# Reading a nanobody interface on a bacterial helix bundle

The nanobody covers a helical face of its target, a bacterial four helix bundle protein, along with neighbouring loops. This surface mixes small alanines and glycines with charged and aromatic side chains. All structures and binding outcomes here are computational predictions, and none has been measured.

Target sequence: MTRLDKLRSRYLQDSLPVRLGGLAANLARVASFSKHDGHRDAVSATLQESKWFIEWIAADMGRSDSAELVRLQVRLALWQLQASKKWNDDQWRSEIAVQSEQWSQRLLKMSGLVGTVSE

Starting nanobody: EVQLVESGGGLVQPGGSLTLSCAASGFTDPYSDDAWYRQAPGKKRELVAGIMYNGYTYYDDSVKGRFTISRDNAKNSVYLQMNSLRAEDTAVYYCARYHYYRGGVPFEVWGQGTLVTVSS

The predicted pose of the binder on its target:
């Protein structure tokens, strides 16, 4: 079993809300790491993992939510392509941080996890 | 409730080594991350090292090659191995855990801190 196959198996063991929570966590990581110039490789790896998560979620979503995840996946692919050339552009990284945080909040709302975790 | 308790701080000579521990209790989620921060007198709290839920580790440039973050999920504990310590490593060290299920932004919990003094 490949490392990717193991990741997929582990991820699919989680309920759909928890899987969406994992994707939202990754977008929060991208937002946080993009605020610092030393974290390019971490952002690149997190973007790639997030694209895989979307592939593994989309079939279990309704049509409207699945379309939204596809739009996110296109955005992640563009960021991943751009990162190799634009990482040292502070304005670009700031834009990534803002948009990624917005996506993270949207994904948590979609998951139903906001306000569901007991103290 | 989530609680983090640091231990292992103390006085050590330059070039020495020290291991910090962070014991976590309470709520866990499968995507939480852990990090060590430090704050020297009169300075801002700064990131030292982090370990993501999936095992990916990252370090501030000032500690790369000298410090190692690790985690033992069975003990719900995070460690910072500090080698080749220098006077500038003197600070209060804090562990932090980021949770993603409360409120749409990372919910973070901090420990009380443990003092590391590197002095001749």

Residues are numbered sequentially along each chain, not by an antibody scheme. Every mutation is in the binder.

## 1. M52Y + P106W

True or false: M52Y + P106W is predicted to outperform the starting design.

Result: False, it is predicted to underperform. Binder Met52, in CDR2, lies against target Arg29 and Phe33, while Pro106, in CDR3, makes no lasting contact. The variant cannot be placed reliably on the target. Added bulk may be responsible, but neither mutation can be singled out.

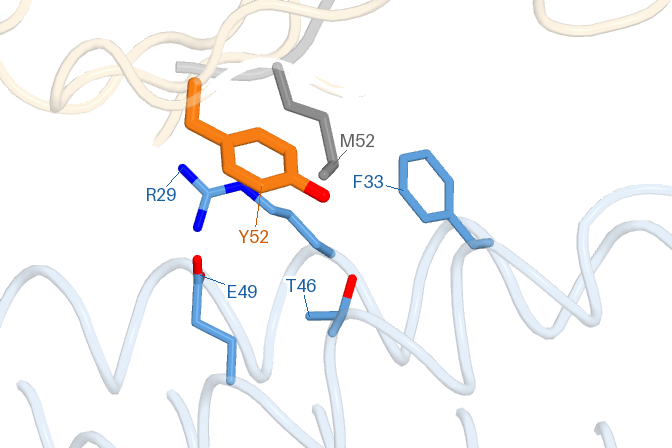
M52Y beside target Arg29, Phe33, Thr46 and Glu49, with the old side chain gray, the new one orange and target residues blue. Each close-up shows one of several predicted models, with close polar atoms joined by dashes; the text goes by what most predictions agree on, which may be fewer bonds.

## 2. Y31E + D33Y

Is predicted binding preserved in the Y31E + D33Y variant?

Result: No, it is greatly reduced. In CDR1, Tyr31 touches target Tyr11, Val18 and Gly22 and hydrogen-bonds to Asp14, while binder Asp33 forms a salt bridge with target Arg29. No dependable pose emerges, plausibly because both aromatic packing and a charge pair are removed.

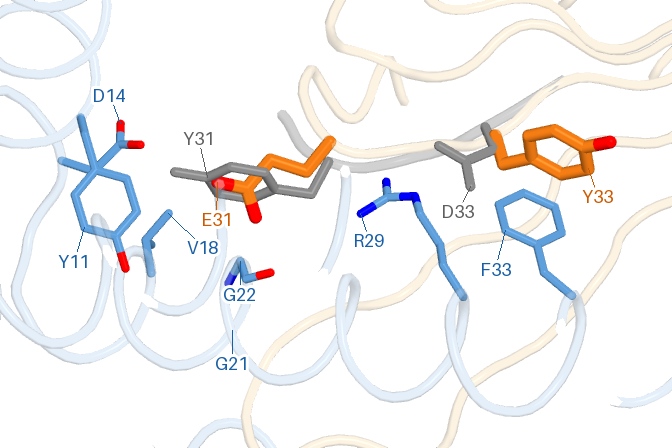
Y31E + D33Y overlaid on the earlier pose, near target Tyr11, Asp14, Val18 and Arg29.

## 3. D33E + Y58M

How would you characterise the effect of D33E + Y58M on binding?

Result: Unfavourable, as predicted binding suffers badly. Binder Glu33 keeps the negative charge but reaches farther, and Met58 replaces a CDR2 ring resting on target Phe33 and His39. Either change could explain why the model finds no convincing pose.

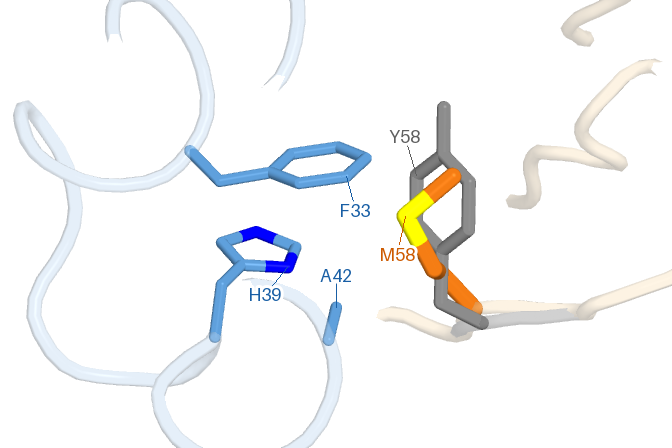
Y58M overlaid on the earlier pose, near target Phe33, His39 and Ala42.

## 4. Y100F + P106V

Is Y100F + P106V enhancing, neutral or detrimental for affinity?

Result: Strongly enhancing in the prediction, making this the best design so far. In CDR3, Tyr100 touched target Ala25 and Ala28, whereas Phe100 lies across Ala28, Arg29, Ser32 and Phe33. Binder Val106 only grazes target Ala28. Losing the hydroxyl may let the ring settle without burying a polar group, though the mutations are not tested separately.

The pose also shifts. Binder Asp33, Tyr37 and Leu47 gain contacts with target Phe33, His39 and Gly38 respectively, while binder Tyr31 leaves target Asp14, Val18 and Gly22.

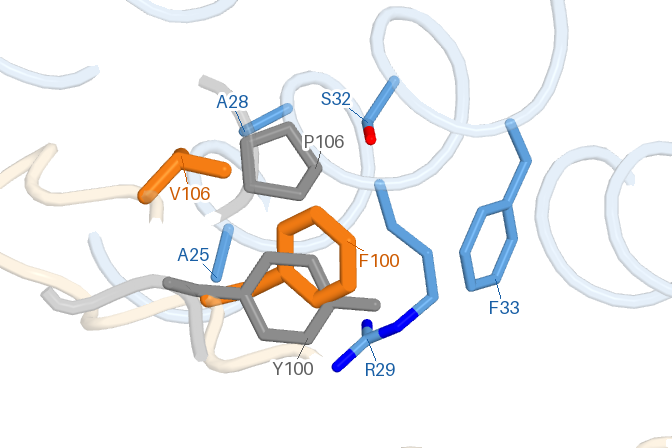
Y100F + P106V near target Ala28, Arg29, Ser32 and Phe33, with the old binder overlaid on the new pose.

## 5. Y31F + V105L

What impact does Y31F + V105L have on binding strength?

Result: Predicted strength increases, and both mutations are carried forward. Binder Tyr31 only brushed target Arg29, and Phe31 has no stable contact. Binder Leu105 just reaches target Val117, where valine had no steady partner. Such faint contacts do not explain the gain.

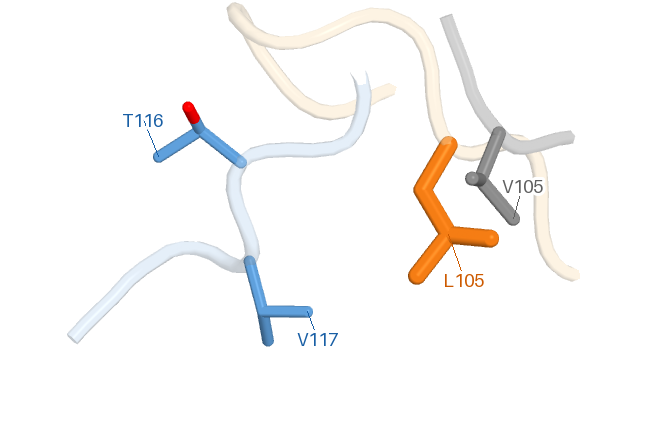
V105L beside target Thr116 and Val117.

## 6. D33K + Y53D

Does D33K + Y53D retain less affinity than the best design so far?

Result: Yes, it is predicted to retain far less. Binder Asp33 pairs with target Arg29, and binder Tyr53 leans on that arginine while hydrogen-bonding to target Glu49. The variant has no trustworthy pose. Repulsion is a likely reason, since lysine would face arginine and aspartate would approach glutamate.

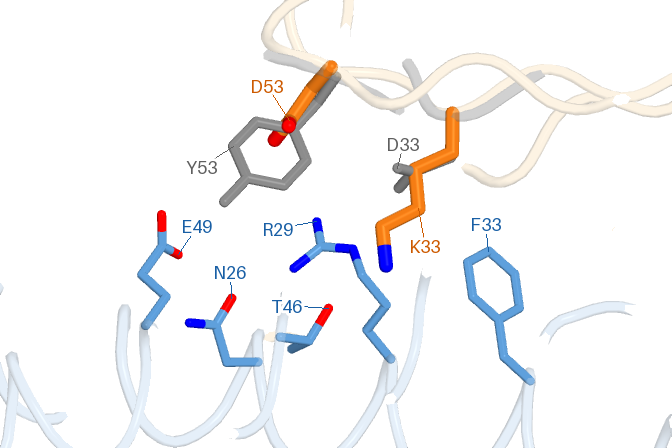
D33K + Y53D overlaid on the earlier pose, near target Arg29, Phe33 and Glu49.

## 7. F100I + L105Y

True or false: F100I + L105Y would outperform the best design so far.

Result: False, it is predicted to fall far short. Binder Ile100 keeps target Ala25 and Arg29 but loses Ala28, Ser32 and Phe33, and binder Tyr105 finds no steady partner. Binder Asp33 also stops packing against target Arg29. A branched side chain probably cannot cover this patch as a flat ring does, although L105Y may contribute.

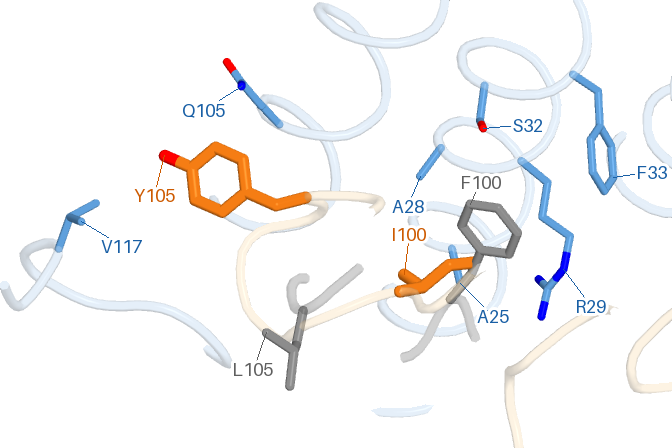
F100I + L105Y with target Ala25, Arg29, Phe33 and Val117.

## 8. Y98F + Y101R

Is binding preserved in the Y98F + Y101R variant?

Result: Yes, predicted binding is essentially preserved, and neither mutation is kept. Either ring at binder position 98 rests on target Phe33, suggesting the hydroxyl is dispensable. Binder Arg101, like the tyrosine before it, only skims target Ala25.

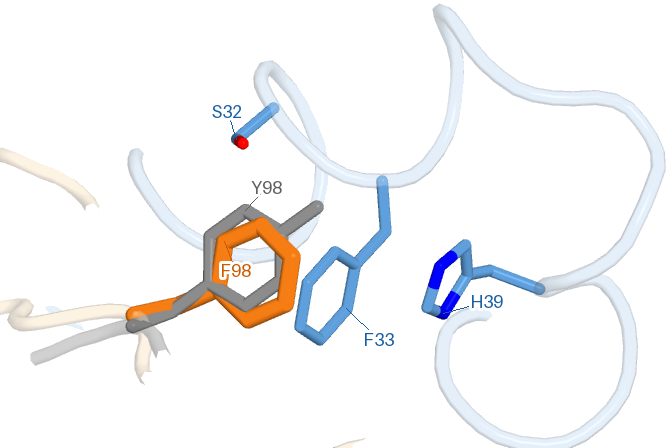
Y98F beside target Ser32, Phe33 and His39.

## 9. D33T

How would you characterise the effect of D33T?

Result: Very unfavourable for computed binding. Binder Asp33 sits against target Arg29 and Phe33, but neutral threonine cannot maintain the salt bridge to the arginine, and no reliable pose remains. This single mutation shows that the aspartate matters in the model, probably through its charge and fit.

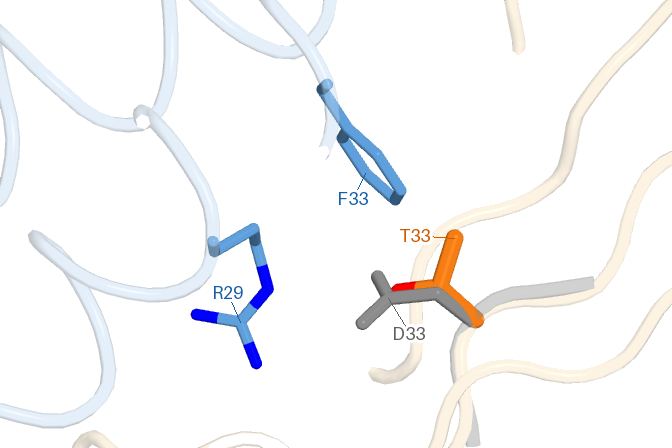
D33T overlaid on the earlier pose, near target Arg29 and Phe33.

## 10. Y101Q

Is Y101Q enhancing, neutral or detrimental for affinity?

Result: Neutral in the prediction, and tyrosine stays. Binder Tyr101 lightly touches target Ala25 and Ser118, and glutamine still brushes Ala25. There seems to be little here to lose.

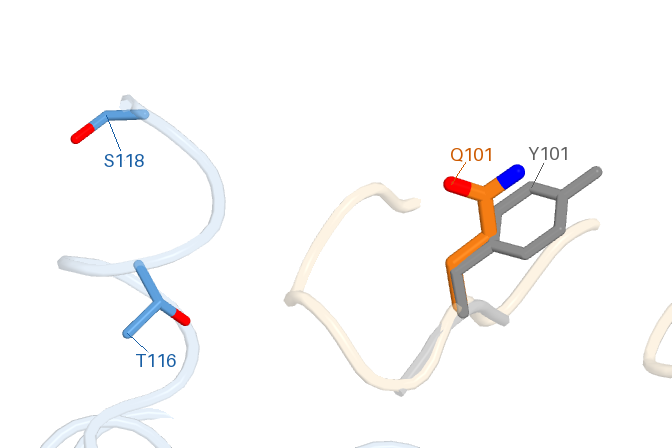
Y101Q near target Thr116 and Ser118.

## 11. L105T

What impact does L105T have on binding strength?

Result: Modelled strength is about the same, and leucine stays. The binder trades a glancing contact with target Val117 for one with Glu119, so this peripheral site apparently accepts a small polar residue.

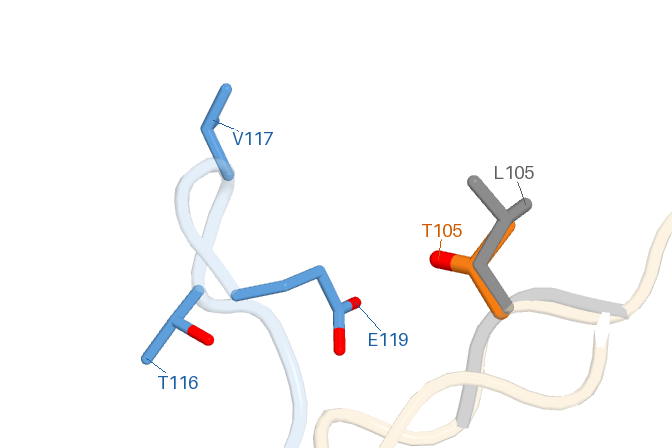
L105T beside target Thr116, Val117 and Glu119.

## 12. Y58K

Does Y58K retain less affinity than the best design so far?

Result: Yes, its expected affinity is far lower. Binder Tyr58 hydrogen-bonds to target His39 and lies against His39, Asp41 and Ala42. With lysine the pose becomes uncertain, suggesting that a positive charge near target Asp41 cannot replace the ring and its hydroxyl.

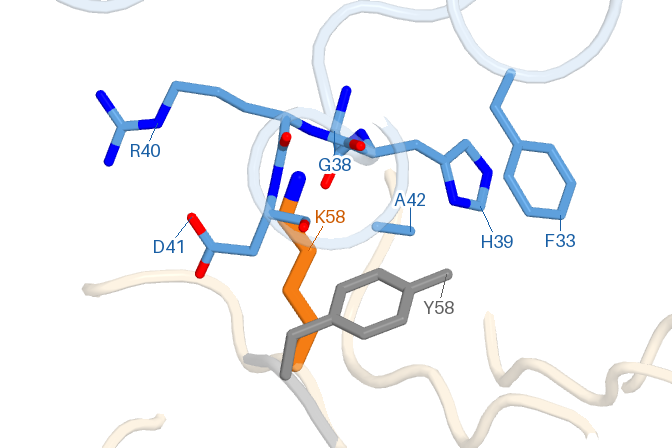
Y58K overlaid on the earlier pose, near target His39, Asp41 and Ala42.

## 13. F100W

True or false: F100W would outperform the best design so far.

Result: False, it is predicted to bind far worse. Binder Trp100 still covers target Ala28, Arg29, Ser32 and Phe33, though not Ala25. Binder Arg102 leaves target Gly21 and bonds to the Leu113 backbone, and binder Lys64 gains a salt bridge with target Asp41. These contacts do not readily explain the loss, but the larger ring may fit less well.

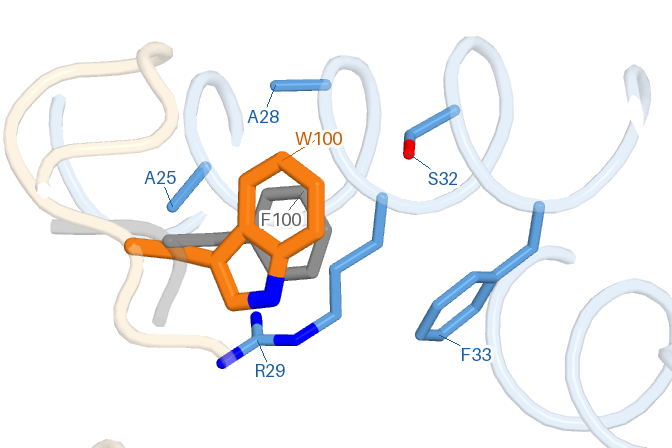
F100W among target Ala25, Ala28, Arg29, Ser32 and Phe33.

## 14. D29E

Is binding preserved in the D29E variant?

Result: Yes, computed binding is essentially unchanged, and the mutation is not kept. Neither acid at binder position 29, in CDR1, makes a persistent target contact.

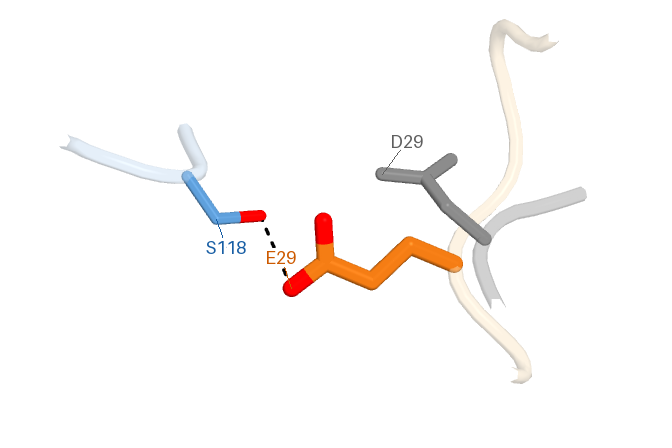
D29E near target Ser118.

## 15. M52L

How would you characterise the effect of M52L?

Result: Favourable, as predicted binding improves, and the mutation is carried forward. Both methionine and leucine at binder position 52 touch target Ala42, so the contacts alone give no explanation. Leucine may fill the space with less flexibility to lose on binding.

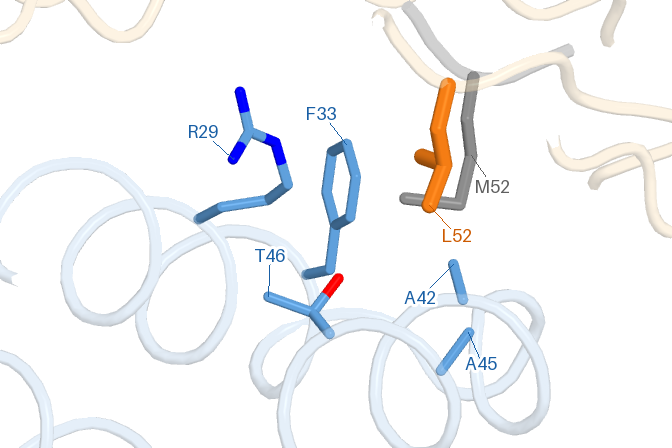
M52L among target Arg29, Phe33, Ala42, Ala45 and Thr46.

## 16. Y98R + F100Y

Is Y98R + F100Y enhancing, neutral or detrimental for affinity?

Result: Strongly detrimental in the prediction. Binder Arg98 gives up tyrosine's packing against target Phe33 and merely grazes Ser32. Binder Tyr100 loses target Ser32 and Phe33 while gaining Ala25. Binder Leu52 now reaches target Phe33, but binder Arg102 loses its salt bridge to target Asp14. Lost aromatic packing plausibly contributes, though the two mutations cannot be separated.

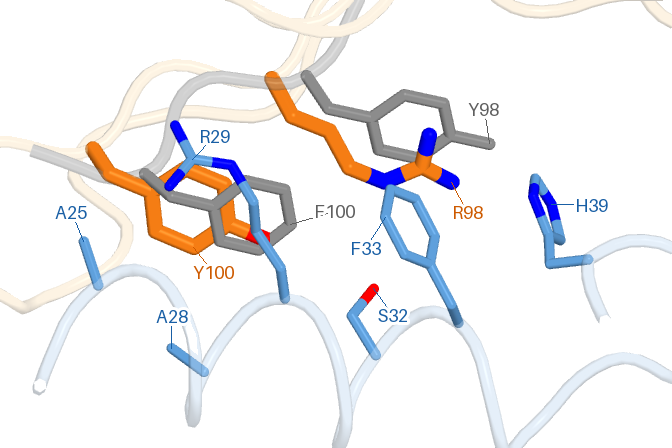
Y98R + F100Y near target Ala25, Arg29, Ser32 and Phe33.

## The best design and what the target wants

Variant 15 is the best overall. It carries Y31F + M52L + Y100F + V105L + P106V and is predicted to bind far better than the start, with a confidently modelled interface.

Final nanobody: EVQLVESGGGLVQPGGSLTLSCAASGFTDPFSDDAWYRQAPGKKRELVAGILYNGYTYYDDSVKGRFTISRDNAKNSVYLQMNSLRAEDTAVYYCARYHFYRGGLVFEVWGQGTLVTVSS

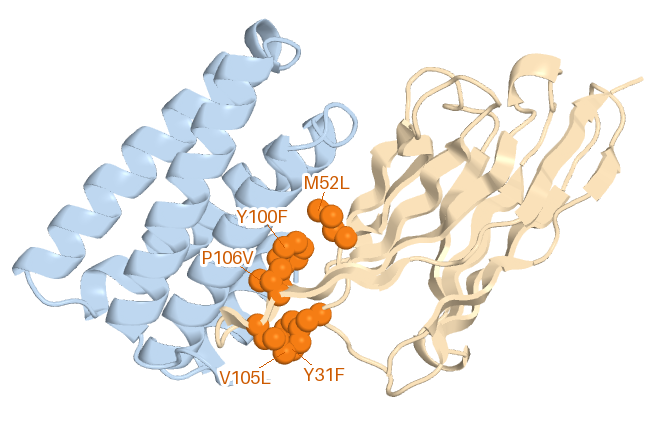
The whole final complex, with the target pale blue, the binder pale orange and side chains that differ from the start as orange spheres.

The predictions favour a binder built around target Arg29 and Phe33. Aspartate at binder position 33 pairs with the arginine, phenylalanine at 100 covers both residues, and tyrosine or phenylalanine at 98 meets the target's ring. In CDR2, they favour leucine at 52 against target Ala42 and tyrosine at 58 against target His39. Binder Tyr53 and Asn54 hydrogen-bond to target Glu49, and binder Arg102 pairs with target Asp14, though none of these is tested alone.

Binder positions 29, 101 and 105 tolerate the single mutations tried. The predictions argue most directly against threonine at 33, lysine at 58 and tryptophan at 100. Paired mutations also caution against other replacements at 33, aspartate at 53, arginine at 98, and isoleucine or tyrosine at 100.